Q: The target is the CRISPR-associated endonuclease Cas2 from Stenotrophomonas.

Target sequence: MALFLVSYDIIEGNSYDAIIDELKRLGAVRTQRSTYFASVTTDSAPGFLQHLKKFVDPEDRLMVIKLTEKPAHTVGLKGTNAWLEEHFG

Starting nanobody, numbered sequentially along the chain: QVQLVESGGGVVQTGDSLMLSCTVSGHTSSIYWAGWFRQTPRKQREFVAAITDTGVITIYGNSVKGRFTVSRDNAKNMVYLRMNSLKPEDTAVYFCAVTRNPRSDVYTRDDYDYWGQGTQVTVSS

Structure prediction before any mutation:
């Protein structure tokens, strides 16, 4: 199990539905407009990225970073504080 | 064309462990999700677990999370379900299934392209 931040930038005209549906299925929490926190079984950021690439179009931008410490943040979307407290205590 | 054969079912006692195997053969190169389902005598189908082709993502049903582990050995084209701390409620016919579509809804039977015939697991009180 490892913790990740996922950020995407979907090219105008392409769909958000597949990546959003997959992040929801994984139990990820949306903290900013296009940014999610996720807890998944792999500890490999490249491996997680390769999985998520299946849910976007080739020109769409996707970034995954493994979280090794509690991120600092200002105002997050609903659920941000609860998720951080659950996983970083 | 893909064929799936489950094995390893049997009769065990509450608290025992059991490992099911699923042999995947045929045209396997584009399979993405492998899943396990179970069906009780009450005809209730239930999602058990799923795993990606490389094993990077695993997903579990709520009733088995923490007790069951899905894994695979791609060199042997095998998918496994290790079941620990078995309960009478786990008694069912267990099916493996696969889909080529990464975007399938892994919880939904109809999203899987190929199915095995099932193996019976019976857990005595």

A: Every structure here is computed, and every statement about binding is inferred from those structures without any measurement.

Q: What does the edit V56A do, in the nanobody's CDR2?

A: It is predicted to boost binding. Val56 lies against the target's Thr42 and Gly47, with a backbone hydrogen bond to Thr41. Ala56 gives up Gly47 and that bond, but stays against Thr42 and forms a backbone-to-backbone hydrogen bond with it. The smaller side chain may let the two main chains settle together. This mutant becomes the parent sequence, the best so far and the basis for further edits.

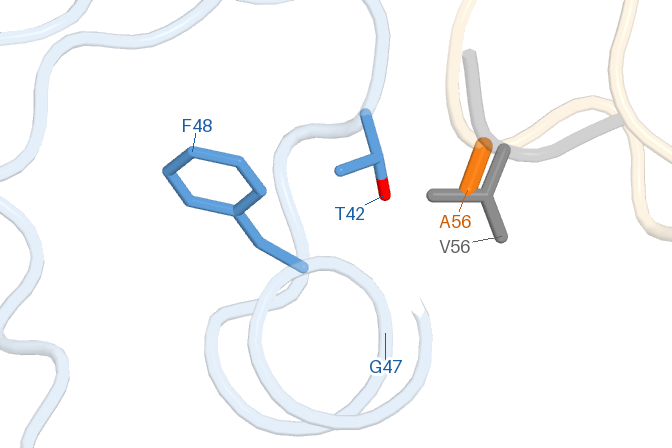
V56A beside the target's Thr42, Gly47 and Phe48, with the old side chain gray, the new one orange and target residues blue. Throughout, dashed lines are the polar contacts of just the one model drawn; the text goes by what most predictions agree on, which may be fewer bonds.

Q: What about I57L, next door?

A: Predicted binding is much weaker. The nanobody's Ile57 nestles among the target's Val40, Phe48 and His51, whereas the leucine mutant cannot be placed on the target reliably. Leucine is just as large and similarly hydrophobic but branches farther from the backbone, so shape probably matters here. Ile57 stays.

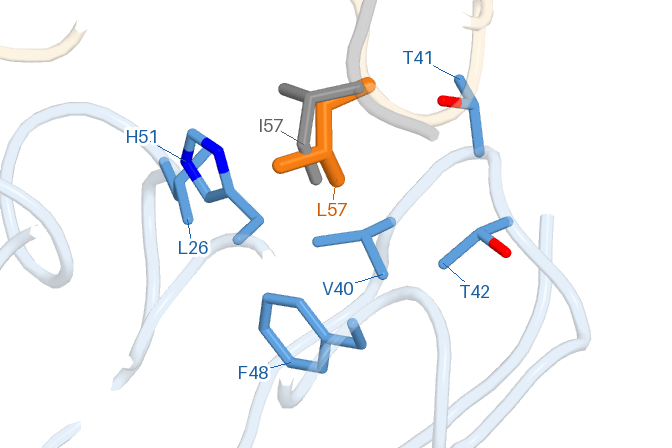
I57L among target residues including Leu26, Val40, Phe48 and His51.

Q: How does a mutant with G55P in CDR2 and Y107F in CDR3 fare?

A: The pair is predicted to impair binding. Gly55 only grazes the target's Thr41, while Pro55 rests on Gly47. Phe107 meets the target's Arg25 as the tyrosine does.

Elsewhere, the nanobody's Ala56 trades its contact and bond with Thr42 for a backbone bond to Thr41, its Trp33 leaves the target's His51, and its Ile59 gains Leu26. A rigid proline may shift CDR2, but the two effects cannot be separated. Neither edit is kept.

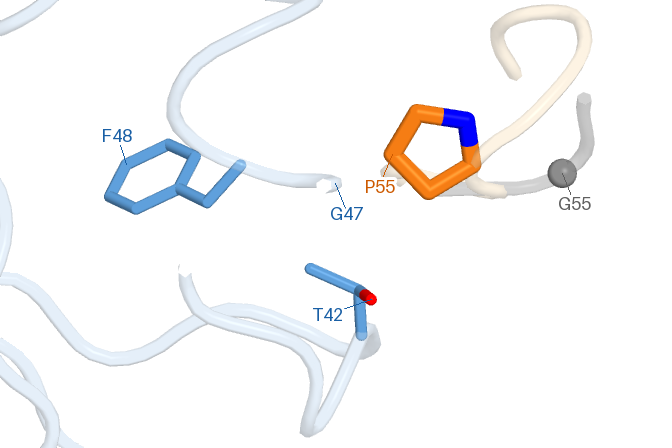
G55P near the target's Thr42, Gly47 and Phe48.

Q: And R103S, in CDR3?

A: This edit is predicted to diminish binding sharply. Arg103 lies against the target's Ala18 and Phe55 and hydrogen-bonds to the backbone of Lys54. With serine, no dependable complex emerges. Arginine offers a long chain for nonpolar contact and a tip that donates hydrogen bonds, and serine is probably too short for either job. The parent sequence keeps Arg103.

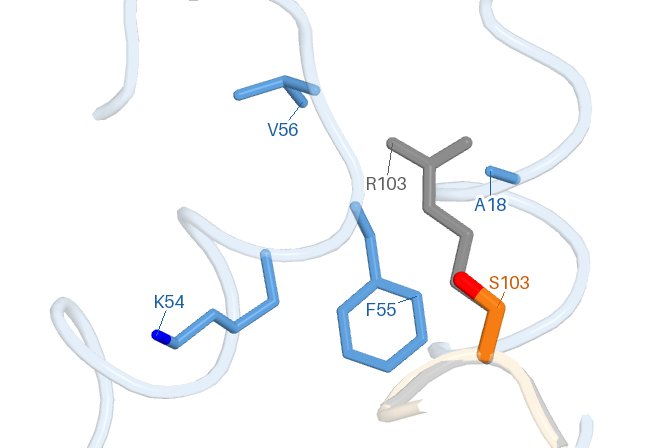
R103S laid onto the parent sequence's pose, with the target's Ala18, Lys54, Phe55 and Val56.

Q: What happens with I57T?

A: It is predicted to weaken binding greatly, and the model finds no trustworthy position for the nanobody. Threonine branches like isoleucine but is shorter and carries a hydroxyl, likely a poor match for the target's nonpolar Val40 and Phe48. Branching alone seems insufficient, and the edit is dropped.

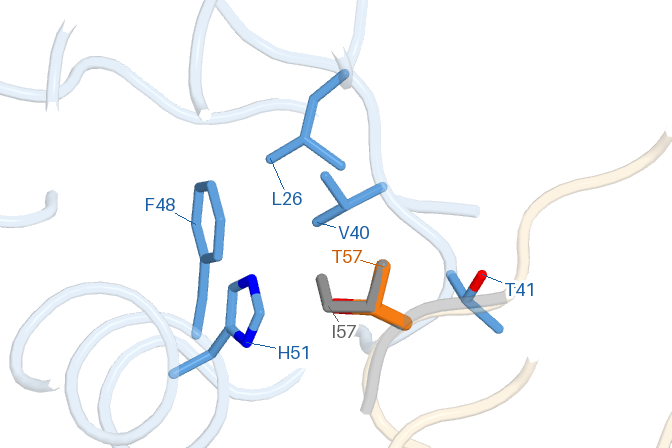
I57T overlaid on the parent sequence's pose, near the target's Leu26, Val40, Phe48 and His51.

Q: How about P102K, in CDR3?

A: Predicted binding is far weaker. Pro102 rests against the target's Lys54, while the mutant's placement is too uncertain to read contacts from. Lysine brings a positive charge near another and removes a ring that restrains the loop, and either could be costly. Pro102 remains.

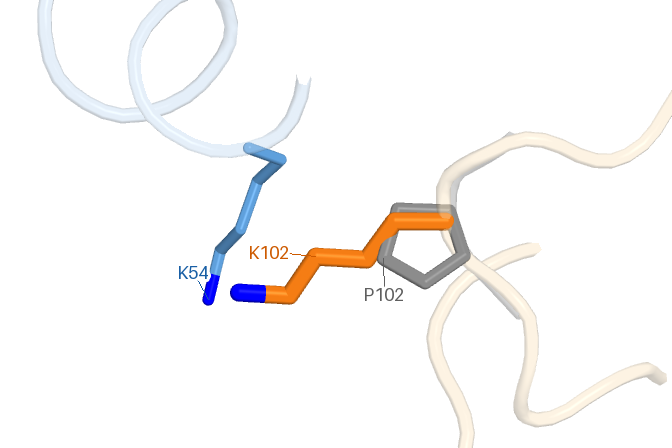
P102K laid onto the parent sequence's pose, beside the target's Lys54.

Q: What comes of combining G55R in CDR2 with V106P in CDR3?

A: Together they are predicted to impair binding severely. In the parent sequence, Gly55 brushes the target's Thr41 and Val106 meets its Arg25, but the mutant has no reliable binding arrangement. Losing glycine's flexibility or forcing proline into CDR3 could each distort a loop, and the responsibility is unclear. Both edits are discarded.

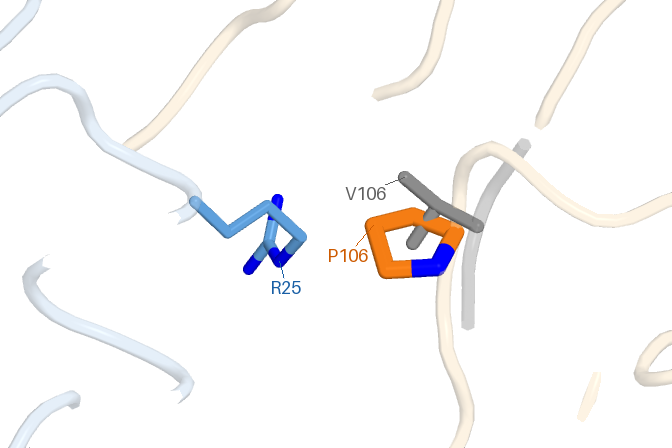
V106P superimposed on the parent sequence's pose, next to the target's Arg25.

Q: What is the effect of D105S, also in CDR3?

A: Predicted binding is stronger. Asp105 has no consistent contact with the target, and Ser105 only skims Arg25. Over in CDR2, the nanobody's Ile57 adds a contact with the target's Leu26. A small neutral residue may help the nanobody seat itself, though the local contacts do not explain the gain. This mutant is the new parent sequence.

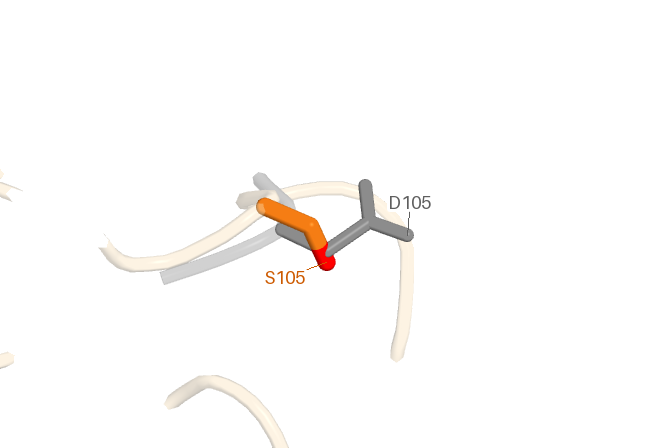
D105S, with no target residue close enough to be drawn.

Q: Suppose A56I and I57L are made together?

A: That combination is predicted to diminish binding greatly. Ile56 touches the target's Thr42 and Gly47 but lacks alanine's backbone bond to Thr42. Leu57 retains Val40, Phe48 and His51, while exchanging Leu26 for Thr42. The nanobody's Thr58 also loses its close fit against the target's Thr41, and its Ile59 parts from Arg25.

These changes suggest a displaced CDR2. I57L carries a large predicted penalty by itself, so the share due to A56I is unknown. The parent sequence stands.

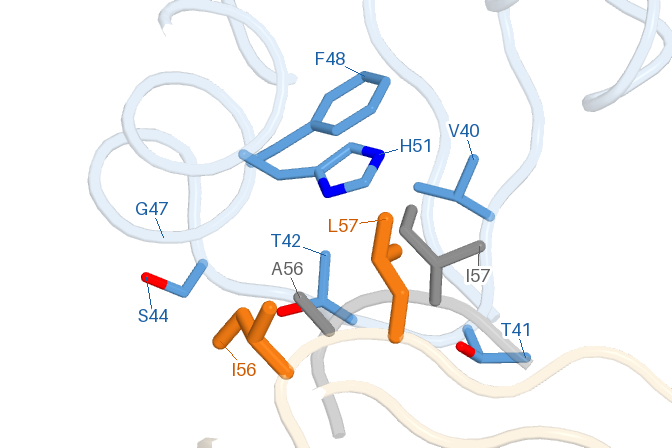
A56I and I57L with target residues including Val40, Thr42, Gly47, Phe48 and His51.

Q: What does P102D do?

A: It is predicted to weaken binding drastically. Aspartate could in principle pair with the target's Lys54, which Pro102 leans on, yet no credible complex results. Since both charges fare badly here, proline's compact nonpolar ring or its hold on the loop probably matters more than charge pairing. The edit is not kept.

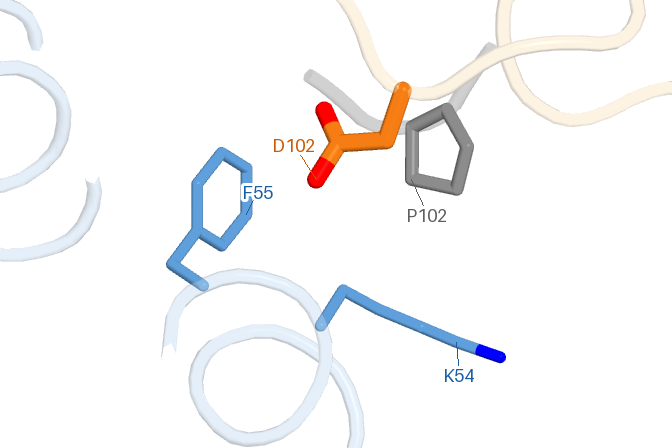
P102D laid onto the parent sequence's pose, near the target's Lys54 and Phe55.

Q: And I57A?

A: With alanine, predicted binding is much weaker. Ile57 now reaches the target's Leu26, Val40, Phe48 and His51, whereas the mutant cannot be docked with any certainty. A methyl group would leave much of that space empty. Together with the leucine and threonine mutants, this suggests a site that needs isoleucine's size, shape and nonpolar character at once, so Ile57 stays.

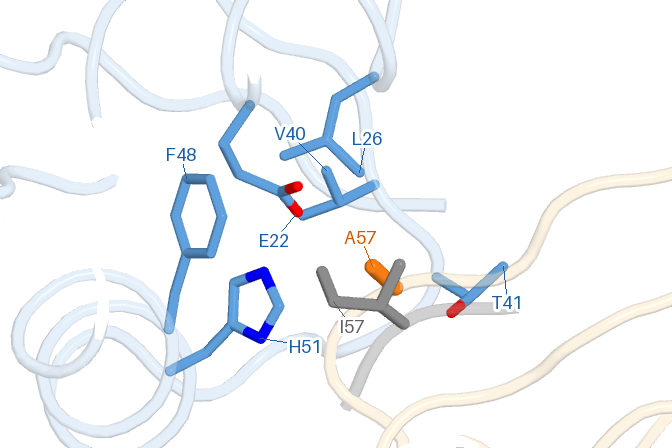
I57A amid target residues including Leu26, Val40, Phe48 and His51.

Q: How does A56Y compare with the parent sequence?

A: A56Y is predicted to diminish binding. Tyr56 keeps alanine's contact and backbone bond with the target's Thr42, and adds Gly47 and a backbone bond to Thr41. However, the nanobody's Ile57 loses the target's Leu26 and Val40, and its Thr58 no longer fits closely against Thr41. The large ring seems to gain its own contacts by prying its neighbours away. Ala56 is retained.

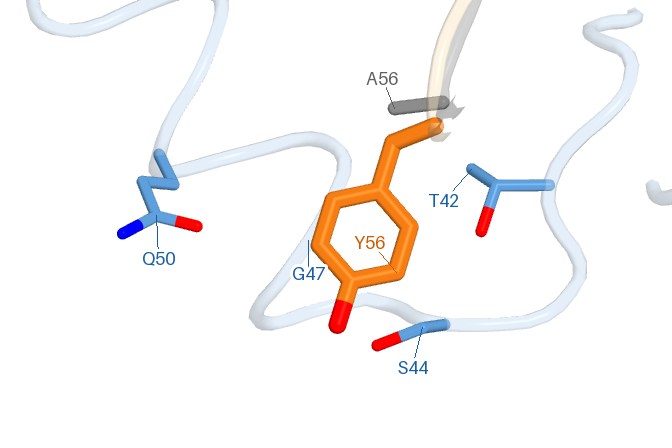
A56Y beside the target's Thr42, Ser44, Gly47 and Gln50.

Q: What about Y107I, in CDR3?

A: Predicted binding is essentially unchanged. Tyr107 lies against the target's Arg25, while Ile107 makes no lasting contact. That interaction appears dispensable, perhaps because other nanobody residues also cover Arg25. The parent sequence keeps its tyrosine.

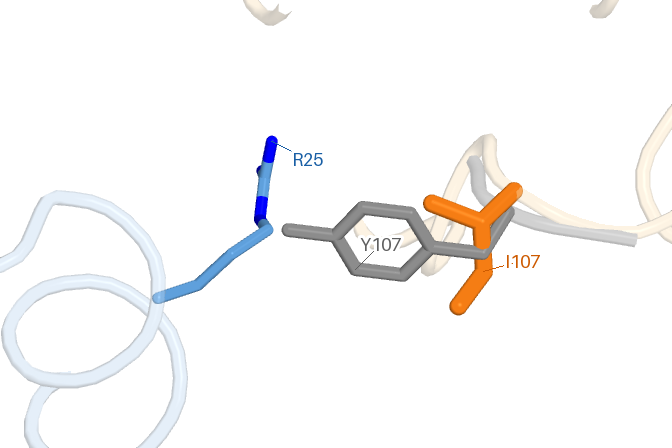
Y107I near the target's Arg25.

Q: How do S105R and V106M fare as a pair?

A: They are predicted to impair binding. Arg105, like the serine, only skims the target's Arg25. Met106 presses against Arg25, which Val106 merely grazes in the current parent sequence. The nanobody's Ser104 gains a backbone bond to Arg25, and its Ile59 reaches the target's Leu26.

Against that, the nanobody's Trp33 and Tyr107 both lose Arg25, and its Ile57 loses Leu26. The longer side chains may displace existing contacts, or the added positive charge may repel Arg25. Neither edit can be singled out, and neither is kept.

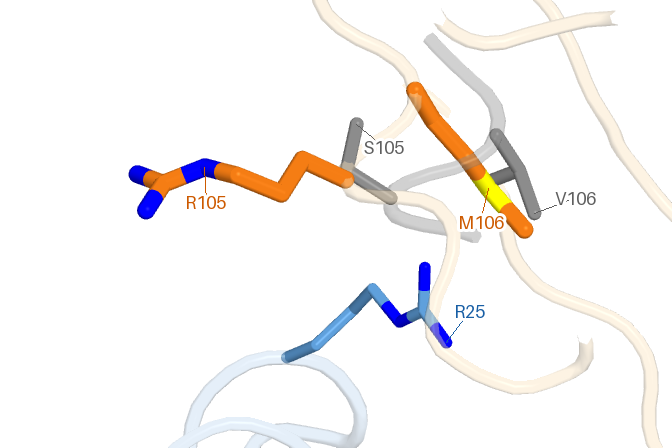
S105R and V106M beside the target's Arg25.

Q: What follows from S104G, in the same loop?

A: Predicted binding is weaker. Ser104 and Gly104 both make only glancing contact with the target's Arg25, so the contacts offer no explanation. Glycine may make CDR3 too flexible. Ser104 stays.

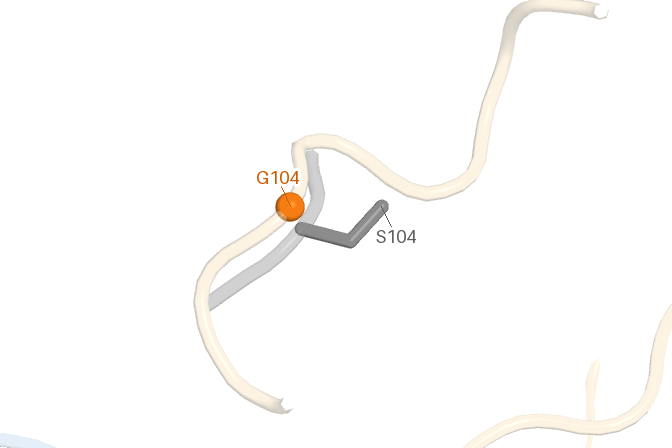
S104G, with no target residue near enough to appear.

Q: And I59L in CDR2 together with V106I in CDR3?

A: This pair is predicted to improve binding. Leu59 keeps isoleucine's contact with the target's Arg25, and Ile106 sits firmly against that residue where valine only brushes it. The nanobody's Ser104 and Ser105 both gain backbone hydrogen bonds to Arg25. Modest changes in nonpolar shape may hold the arginine where the CDR3 main chain can reach it, although neither edit can be credited alone. Both are carried forward.

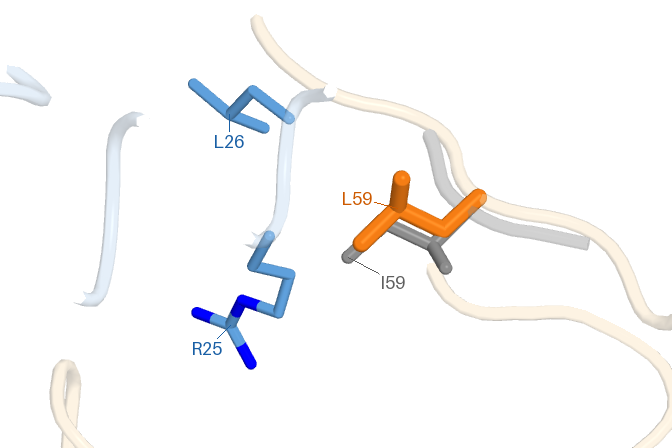
I59L next to the target's Arg25 and Leu26.

Q: Which design is best overall?

A: That last mutant, which carries V56A, I59L, D105S and V106I. Its predicted binding is far stronger than the starting nanobody's, and its interface is modelled with confidence.

Final sequence: QVQLVESGGGVVQTGDSLMLSCTVSGHTSSIYWAGWFRQTPRKQREFVAAITDTGAITLYGNSVKGRFTVSRDNAKNMVYLRMNSLKPEDTAVYFCAVTRNPRSSIYTRDDYDYWGQGTQVTVSS

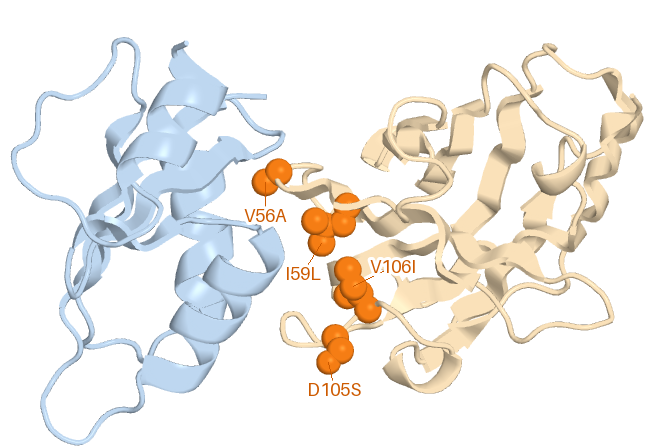
The whole final complex, with the target pale blue, the nanobody pale orange and the side chains that differ from the start as orange spheres.

Q: What does this target want from a binder?

A: The predictions favor isoleucine at nanobody position 57, filling the largely hydrophobic patch formed by the target's Leu26, Val40, Phe48 and His51. Beside it, they favor a small Ala56, whose backbone bonds to the target's Thr42 while the nanobody's Thr58 bonds to Thr41.

In CDR3 they favor Pro102 against the target's Lys54, and Arg103 reaching Ala18, Phe55 and the Lys54 backbone. The nanobody's Tyr32 also meets His51 and Lys54, and its Trp33 meets Arg25 and His51, though neither is tested by an edit.

Around the target's Arg25, the preferred arrangement is nonpolar Leu59 and Ile106, with small neutral serines at 104 and 105 offering backbone hydrogen bonds. Position 107 tolerates isoleucine in place of tyrosine.

The predictions argue against leucine or smaller residues at 57, bulk at 56, either charge in place of Pro102, a short side chain at 103 and glycine at 104. Replacing Gly55 is doubtful too, though it appears only in paired edits. Added contacts tend not to pay when they come at the expense of the fit around Ile57.